Our target is ferrous iron transport protein A, a small bacterial protein involved in iron uptake. The site we are looking at spreads across several strands, their neighbouring loops and part of a helix.

Here is the target sequence: MDRISIIDLKKGEQAVIVSHHGGRVFERRMSSLGLRPNAVIKKISSQLFRGPVTVQVGNSQVALGHGMARRIYVERIGNE

The binder is an antibody Fv, and it starts as: VH: EVQLQESGPSLVKPSQTLSLTCSVTGDDFDFDDLSWIRKFPGNKLEYMGYISSYGSTYYHPSLKSRISITRDTSKNQYYLQLNSVTTEDTATYYCARNRLRYWGQGTSVTVSS VL: DIVLTQSPATLSVTPGDSVSLSCRASQSVEFFLHWYQQKSHESPRLLIKYATIRVSGIPSRFSGSGSGTDFTLSINSVETEDFGMYFCQQSNGAPWTFGGGTKLEIK

In silico complex, binder last:
């Protein structure tokens, strides 16, 4: 499956954001955090048991609650 | 699998409006953009624009004055309208989803008097 | 608009040959460059996304390389089903644009 949520991305994997599952308000909020379509992210950390997820975007790290992270879809582009 | 099918007239007269429908069926990713692309005689492809899952549109600057992309979510149908057509609008028109991963079969449109 | 220039326009080969198709961008598209195949009377088929990533189901004889402005699609040992048109497409800048295509034909 080419498109997965951030939840399913593994620690250290890089990916491109391709869509959001949330509508206009969610899209605007994610964009203000730099999490817009075409943004390159790297998953920095993930918590077991539906904990928050931290991603690197550009020079910033963004922590996302599980509910938000599962609504952001990405395509993998590799490990670094 | 998501399936896309374009439909509409195969012949349109110059100065008229071209109207096409894209019907989306099968397993679909509901929060994805729907794009329109056309292929001219001579194999040139042009990205025309998209409509987002919440109704926002983007149009190619060269078409912006004459293009409209709309949708009917209750029918899972998407519509392309291109006004004031000329023979230069003769092309095969495609709809596509998932950042151009999935394409319809295309519909051939000739603009001729 | 970001112009993508594909070369050669036509490439005539014998099955079994290995070939490279070029796509050059008028400005950097980073790695947001994708390759499609289109055979006669078919819709475009995505082969390679993000310059180097082969789409699931695409034969391993297809590979992509490059970044920035210079990109290559390689086909190792061309098969008869590979003849047709090949297009590059960039998604780094709006409007998204396609290259003019390379026709791969039998010699």
């Amino acid at each position: 499956m080419d498109r997965i949520s951030i939840i399913d991305l593994k620690k250290g994997e890089q990916a491109v954001i391709v869509s959001h599952h949330g509508g206009r308000v969610f899209e605007r909020r994610m964009s203000s955090l730099g999490l817009r379509p075409n943004a390159v992210i790297k998953k920095i950390s993930s918590q077991l048991f539906r904990g928050p997820v931290t991603v690197q975007v550009g020079n910033s790290q963004v922590a996302l609650g599980h509910g938000m992270a599962r609504r952001i879809y990405v395509e993998r582009i590799g490990n670094e | 699998e998501v399936q896309l099918q374009e439909s509409g007239p195969s012949l349109v007269k110059p100065s008229q409006t071209l109207s096409l429908t894209c019907s989306v069926t099968g397993d679909d990713f509901d929060f994805d953009d729907l794009s329109w692309i056309r292929k001219f005689p001579g194999n040139k492809l042009e990205y025309m624009g998209y409509i987002s899952s919440y109704g926002s549109t983007y149009y190619h600057p060269s078409l912006k004055s004459r293009i409209s992309i709309t949708r009917d979510t209750s029918k899972n149908q998407y519509y392309l309208q291109l006004n004031s057509v000329t023979t230069e609008d003769t092309a095969t028109y495609y709809c596509a989803r998932n950042r151009l991963r999935y394409w319809g079969q295309g519909t051939s449109v000739t603009v001729s008097s | 608009d970001i112009v993508l220039t594909q070369s050669p326009a036509t490439l005539s080969v014998t099955p079994g040959d290995s070939v490279s198709l070029s796509c050059r961008a008028s400005q950097s598209v980073e790695f947001f460059l994708h390759w499609y195949q289109q055979k006669s009377h078919e819709s475009p088929r995505l082969l390679i996304k993000y310059a180097t990533i082969r789409v699931s189901g695409i034969p391993s004889r297809f590979s992509g390389s490059g970044s920035g402005t210079d990109f290559t699609l390689s086909i190792n040992s061309v098969e008869t089903e590979d003849f047709g048109m090949y297009f590059c497409q960039q998604s780094n800048g709006a409007p998204w644009t396609f290259g003019g295509g390379t026709k791969l034909e039998i010699k």

Residues are numbered sequentially along each chain, not by an antibody scheme. Binder residues carry a VH or VL label, and all others belong to the target. Nothing here rests on binding measurements; every structure and outcome is a prediction.

Let's walk through the starting interface. VL Phe31, VL Phe32, VL Tyr50 and VL Ile53 gather around a nonpolar patch made of the target's Val16, Val40 and Ile77. VH Arg99 lies against Val18 and hydrogen-bonds to Asn38, which also has a backbone hydrogen bond with VL Ser91. Salt bridges join VH Asp32 to Arg3, VH Arg101 to Asp2, and the framework residue VL Lys49 to Asp2 and Glu75. Finally, VH Phe29 meets Tyr73, VH Phe31 meets His21, and VH Tyr54 rests on Gly23 and Arg24. Each design is made from the best one so far, which we'll call the parent.

We begin with VH Y54F + VH R99S, which scores below the parent. In CDR-H2, the phenylalanine settles against Gly22 and Gly23, giving up the tyrosine's packing and backbone hydrogen bond with Arg24. In CDR-H3, the serine hydrogen-bonds to Arg3 but does not replace the long arginine's contacts with Val18 and Asn38. Either loss could be responsible, and neither edit is kept.

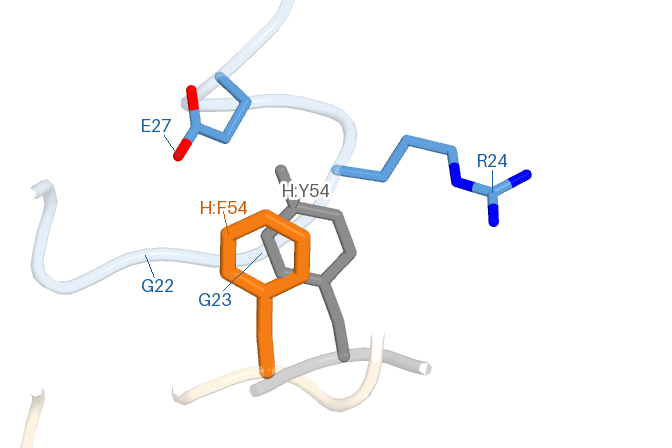
Here is VH Y54F beside Gly22, Gly23, Arg24 and Glu27, with the old side chain in gray, the new one in orange and target residues in blue. Dashes in these pictures mark polar contacts in a single prediction; a bond that most other predictions lack is treated as absent in the text.

Next, VH F29D + VH R99G comes out behind in the prediction. The CDR-H1 aspartate loses the ring's contact with Tyr73 and only grazes His21. Glycine, having no side chain, leaves Val18 and Asn38 and just brushes Arg3. A new backbone hydrogen bond between VH Phe31 and His21 apparently cannot compensate. Both designs so far remove VH Arg99, which suggests that it matters, though neither isolates it.

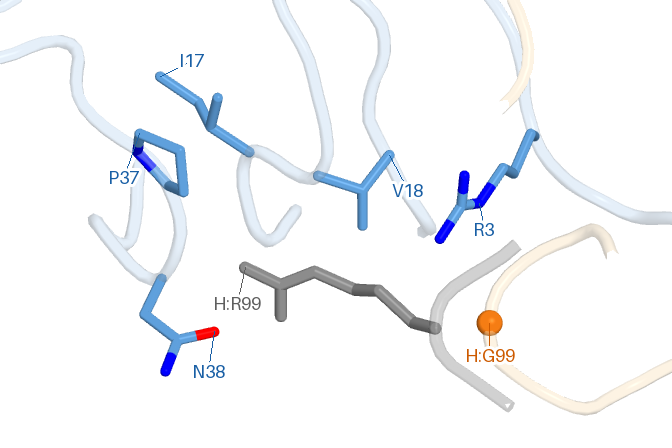
VH R99G is shown with the target's Arg3, Val18 and Asn38.

The edit VH S56D scores level with the parent. This CDR-H2 serine hardly reaches Arg24 on the helix, whereas aspartate forms a salt bridge with it. Why no gain? Perhaps the attraction only repays the cost of pulling charged groups away from water. The starting design remains the parent.

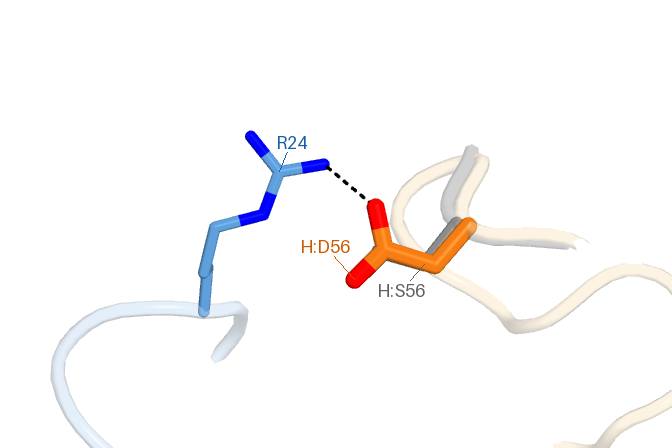
VH S56D appears next to the target's Arg24.

Now take VH N98Y + VL F31I, which scores above the parent. In CDR-H3, the asparagine's hydrogen bond to Arg3 gives way to tyrosine packing against that residue, and an aromatic ring is generally a good partner for arginine's flat, charged end. In CDR-L1, isoleucine only skims Val16, Val40 and Ile77, where phenylalanine sat snugly. VH Arg99 also ends up near the like charge of Arg3. The tyrosine is the tempting explanation, but the edits arrive together and we cannot divide the credit. Both go forward in the new parent.

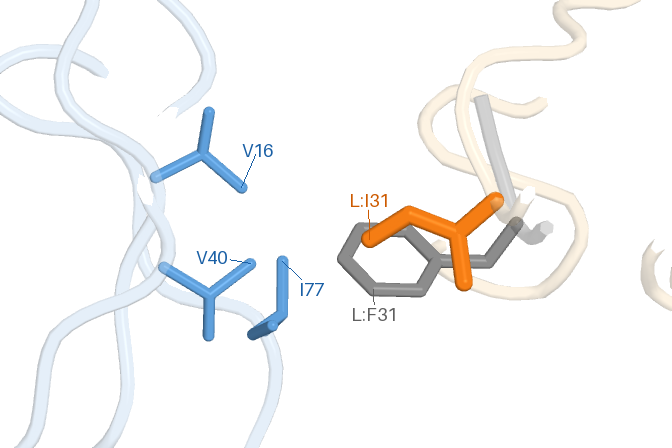
VL F31I is drawn with the target's Val16, Val40 and Ile77.

From there, VH D32E + VL I31N comes out far behind in the prediction. The longer glutamate in CDR-H1 keeps the salt bridge to Arg3, while the asparagine loses even the isoleucine's light touch on the nonpolar patch. Elsewhere, VH Tyr98 gains a backbone hydrogen bond with Arg3, and VL Lys49 stops packing against Glu75. A polar amide may suit that patch poorly, or the longer acid may shift the fit. Both edits are dropped.

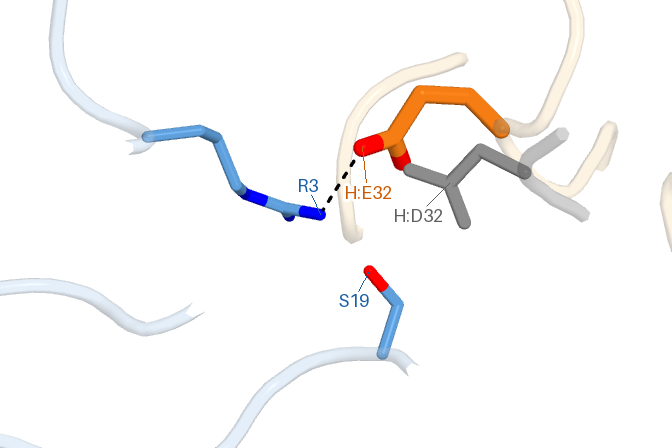
This view shows VH D32E with the target's Arg3 and Ser19.

VH S56D returns on the current parent, and it is expected to make little difference. A faint contact with Arg24 again becomes a salt bridge, and this time VH Tyr54 also recovers its backbone hydrogen bond with Arg24. So on both backgrounds, added polar contact brings no predicted advantage, and the serine stays.

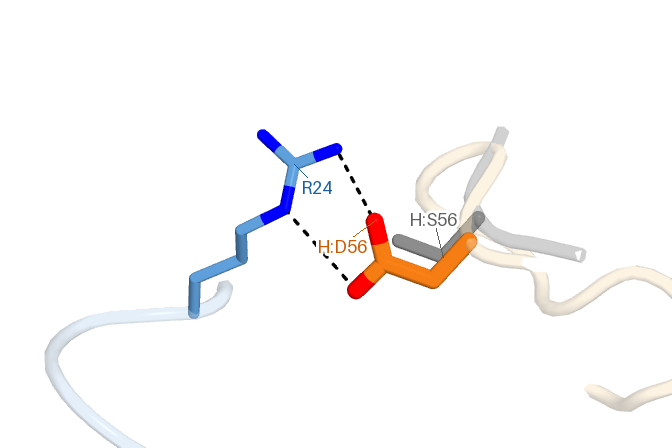
VH S56D is seen with the target's Arg24.

With VH F31S, the design scores about the same as the parent. The CDR-H1 phenylalanine lies against His21, which the small serine scarcely reaches. Meanwhile, VH Arg99 is no longer close to Arg3. Either the ring contributes little, or relief from that repulsion offsets its loss. The edit is not kept.

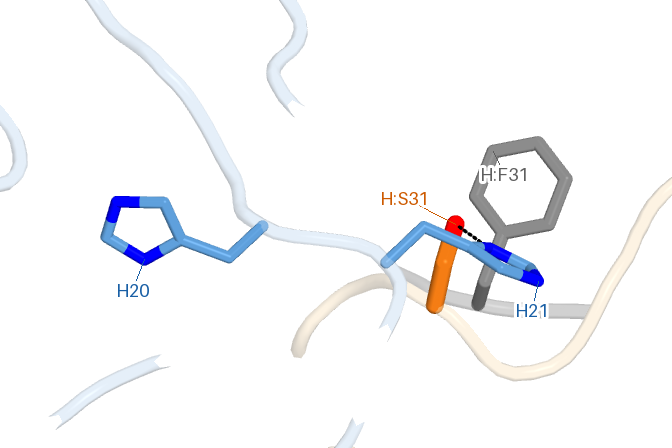
VH F31S sits beside the target's His20 and His21.

VH D32N is expected to hurt. Asparagine is nearly the same size as aspartate but has no charge, so the salt bridge to Arg3 becomes a hydrogen bond. VL Lys49 also loses its packing against Glu75. Because this edit comes alone, it is our cleanest evidence that the negative charge facing Arg3 is useful. We keep the aspartate.

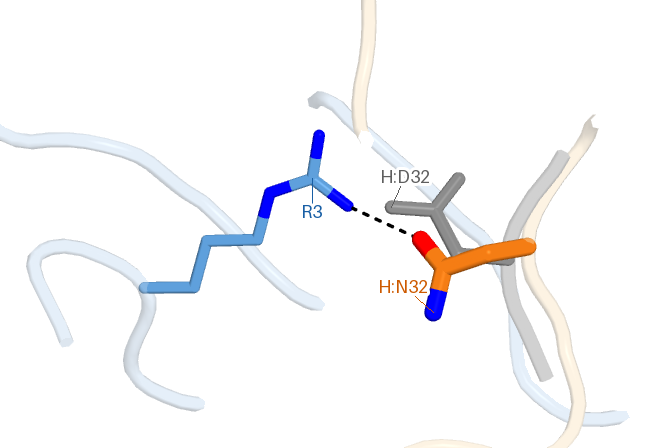
Here VH D32N faces the target's Arg3.

The design with VH F31L comes out even in the prediction. Leucine preserves the packing against His21, and VH Arg99 again loses its closeness to Arg3. With phenylalanine, leucine and serine all faring alike, this position seems tolerant of both size and polarity. The parent is unchanged.

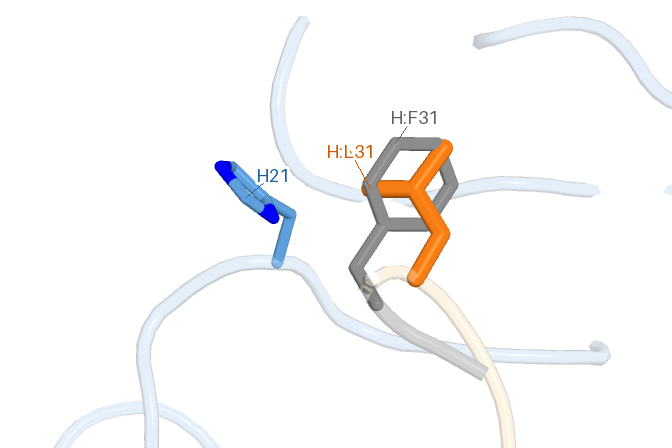
VH F31L is shown against the target's His21.

Over in CDR-H2, VH S52K comes out ahead in the prediction. The serine has no lasting contact with the target, but lysine is long enough to form a salt bridge with Glu27 on the helix. Nearby, VH Ser56 gains a hydrogen bond to Arg24. A reasonable inference is that the new charge pair helps settle this loop against the helix. This design becomes the parent, carrying VH Lys52 along with VH Tyr98 and VL Ile31.

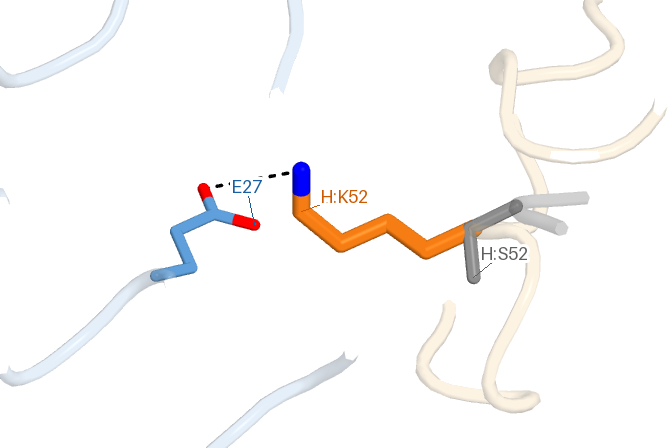
VH S52K appears with the target's Glu27.

VL A94L, in CDR-L3, scores level with this parent. Neither alanine nor leucine holds a contact with the target, so the extra nonpolar surface presumably has nothing to cover. The alanine stays.

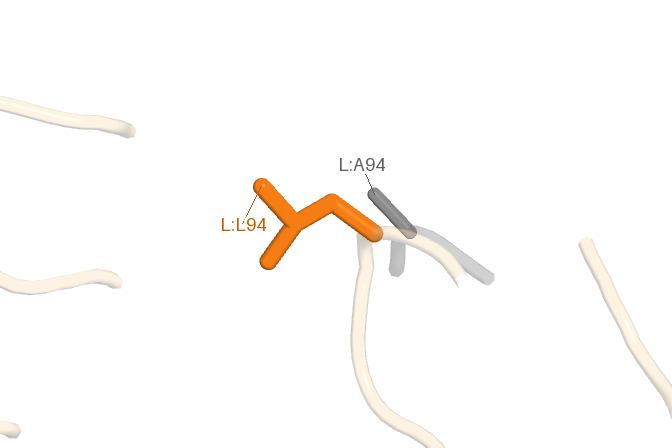
VL A94L is shown with no target residue near enough to draw.

The pair VH D28A + VH S53Y is expected neither to help nor to hurt. The CDR-H1 position stays out of steady contact as either aspartate or alanine. In CDR-H2, however, an unengaged serine becomes a tyrosine that leans on Gly23 and hydrogen-bonds to the backbone of His20, Gly22 and Gly23. The contacts don't explain why this brings no gain, and neither edit goes forward.

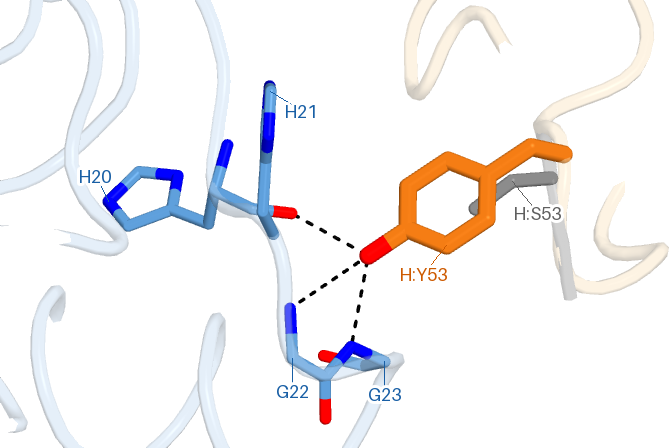
VH S53Y is drawn alongside the target's His20, His21, Gly22 and Gly23.

Now VH F29D appears alone, and it scores about the same as the parent. By this stage the phenylalanine no longer holds its contact with Tyr73, so there may be little to lose, and the aspartate adds a hydrogen bond to His21. That fits the idea that removing VH Arg99 drove the earlier setback, but the parent has changed, so we can't be sure. The phenylalanine remains.

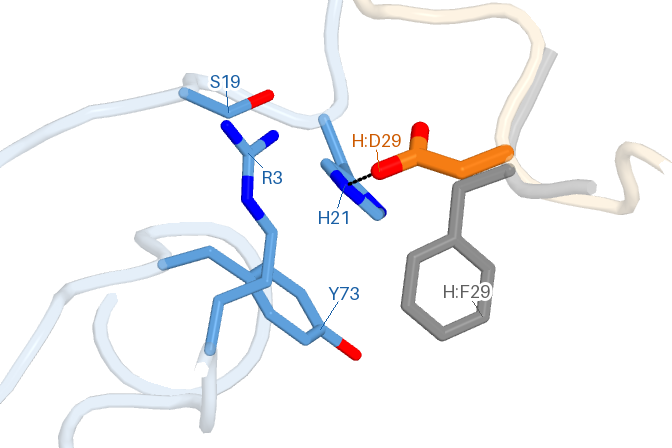
VH F29D is seen among the target's Arg3, Ser19, His21 and Tyr73.

In CDR-L2, VL I53V comes out even in the prediction. Valine is a carbon smaller than isoleucine and still sits against Ile77, so either branched, nonpolar side chain appears to serve. We stay with the parent.

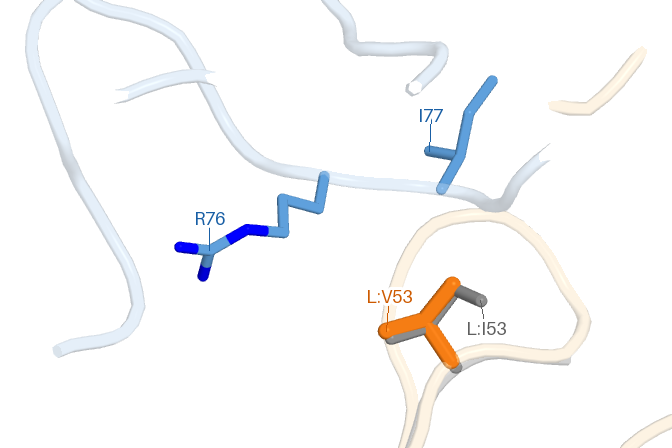
Here is VL I53V beside the target's Arg76 and Ile77.

Next door, VL T52K is expected to have little effect. Neither threonine nor lysine engages the target steadily. Unlike the lysine that reaches Glu27, this one finds no partner, which probably explains the result. It is not carried forward.

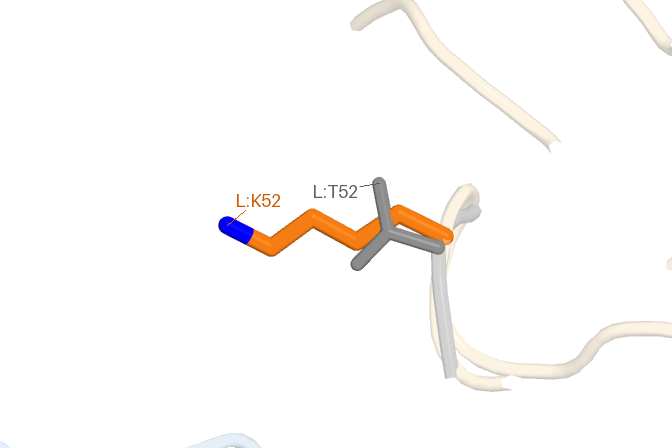
VL T52K appears without any target residue in drawing range.

VL S91N scores on a par with the parent. The hydrogen bond between this CDR-L3 position and Asn38 involves the backbone and survives the swap, so the change of side chain seems to matter little. The serine is retained.

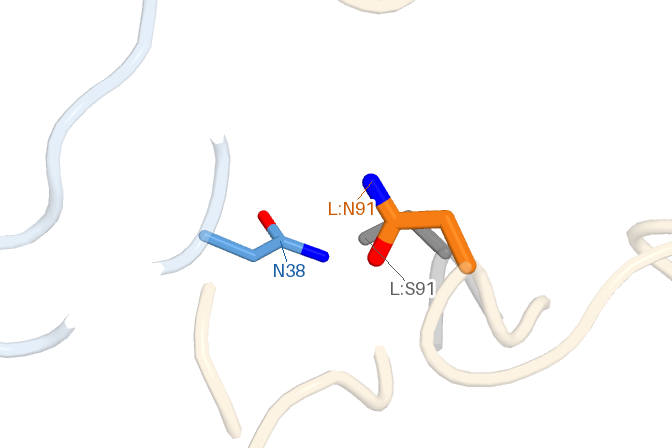
VL S91N is shown with the target's Asn38.

Then we have VL Y50K, which scores far below the parent. This CDR-L2 tyrosine lies across Val16, Glu75 and Ile77 and hydrogen-bonds to Glu75. You might expect lysine to pair with that glutamate, but the prediction cannot place this design on the target with confidence, so we have no new contacts to interpret. A likely reason is that a flexible, charged chain cannot replace a broad ring over nonpolar residues. The tyrosine stays.

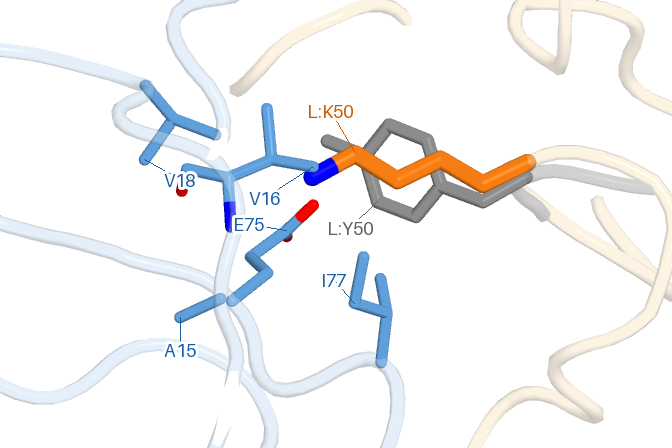
VL Y50K is overlaid on the parent's pose, near the target's Val16, Val18, Glu75 and Ile77.

The design VH D32E + VL F32T comes out behind in the prediction. Glutamate keeps the salt bridge to Arg3, packs along that residue and adds a hydrogen bond to Ser19. VH Phe29 also meets Tyr73, VH Phe31 meets His20, and VH Tyr98 gains a backbone hydrogen bond with Arg3. In CDR-L1, though, threonine keeps the phenylalanine's contact with Asn38 but loses Val16. That loss may outweigh the additions. Still, both designs containing this glutamate fall behind, and both also give up contact with Val16, so we cannot separate the causes. Neither edit is kept.

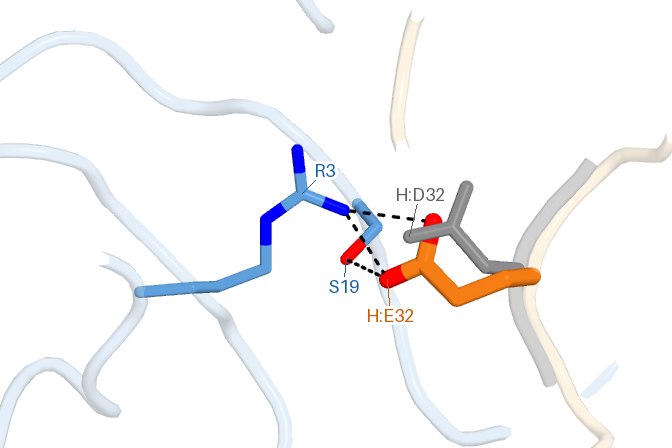
VH D32E is drawn beside the target's Arg3 and Ser19.

The best design overall is therefore VH S52K + VH N98Y + VL F31I. It scores far above the start, and its interface is predicted with confidence.

Its sequence is: VH: EVQLQESGPSLVKPSQTLSLTCSVTGDDFDFDDLSWIRKFPGNKLEYMGYIKSYGSTYYHPSLKSRISITRDTSKNQYYLQLNSVTTEDTATYYCARYRLRYWGQGTSVTVSS VL: DIVLTQSPATLSVTPGDSVSLSCRASQSVEIFLHWYQQKSHESPRLLIKYATIRVSGIPSRFSGSGSGTDFTLSINSVETEDFGMYFCQQSNGAPWTFGGGTKLEIK

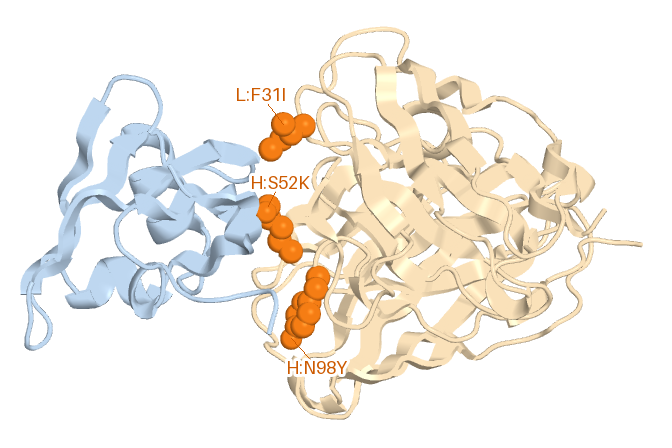
The whole final complex has the target in pale blue, the binder in pale orange and the side chains that differ from the start as orange spheres.

So what does this target want from a binder? The predictions favor aromatic and nonpolar cover over Val16 and Ile77. VL Tyr50, which also hydrogen-bonds to Glu75, is the clearest case, with VL Phe32 a probable contributor and either isoleucine or valine serving at VL 53. They favor well-placed charges too: aspartate at VH 32 for Arg3, and lysine at VH 52 for Glu27. Tyrosine at VH 98 and isoleucine at VL 31 are favored as a pair, and VH Arg99 looks worth keeping for its reach to Val18 and Asn38. VH Arg101 and VL Lys49 match the target's acids in the modelled interface, though no edit tests them.

The predictions argue against putting lysine at VL 50, neutralizing VH Asp32 and, less certainly, placing small polar residues at VL 31 or VL 32. They show little to gain from editing positions that never reach the target, or from the extra polar contacts tried around His21 and with VH Asp56 at Arg24.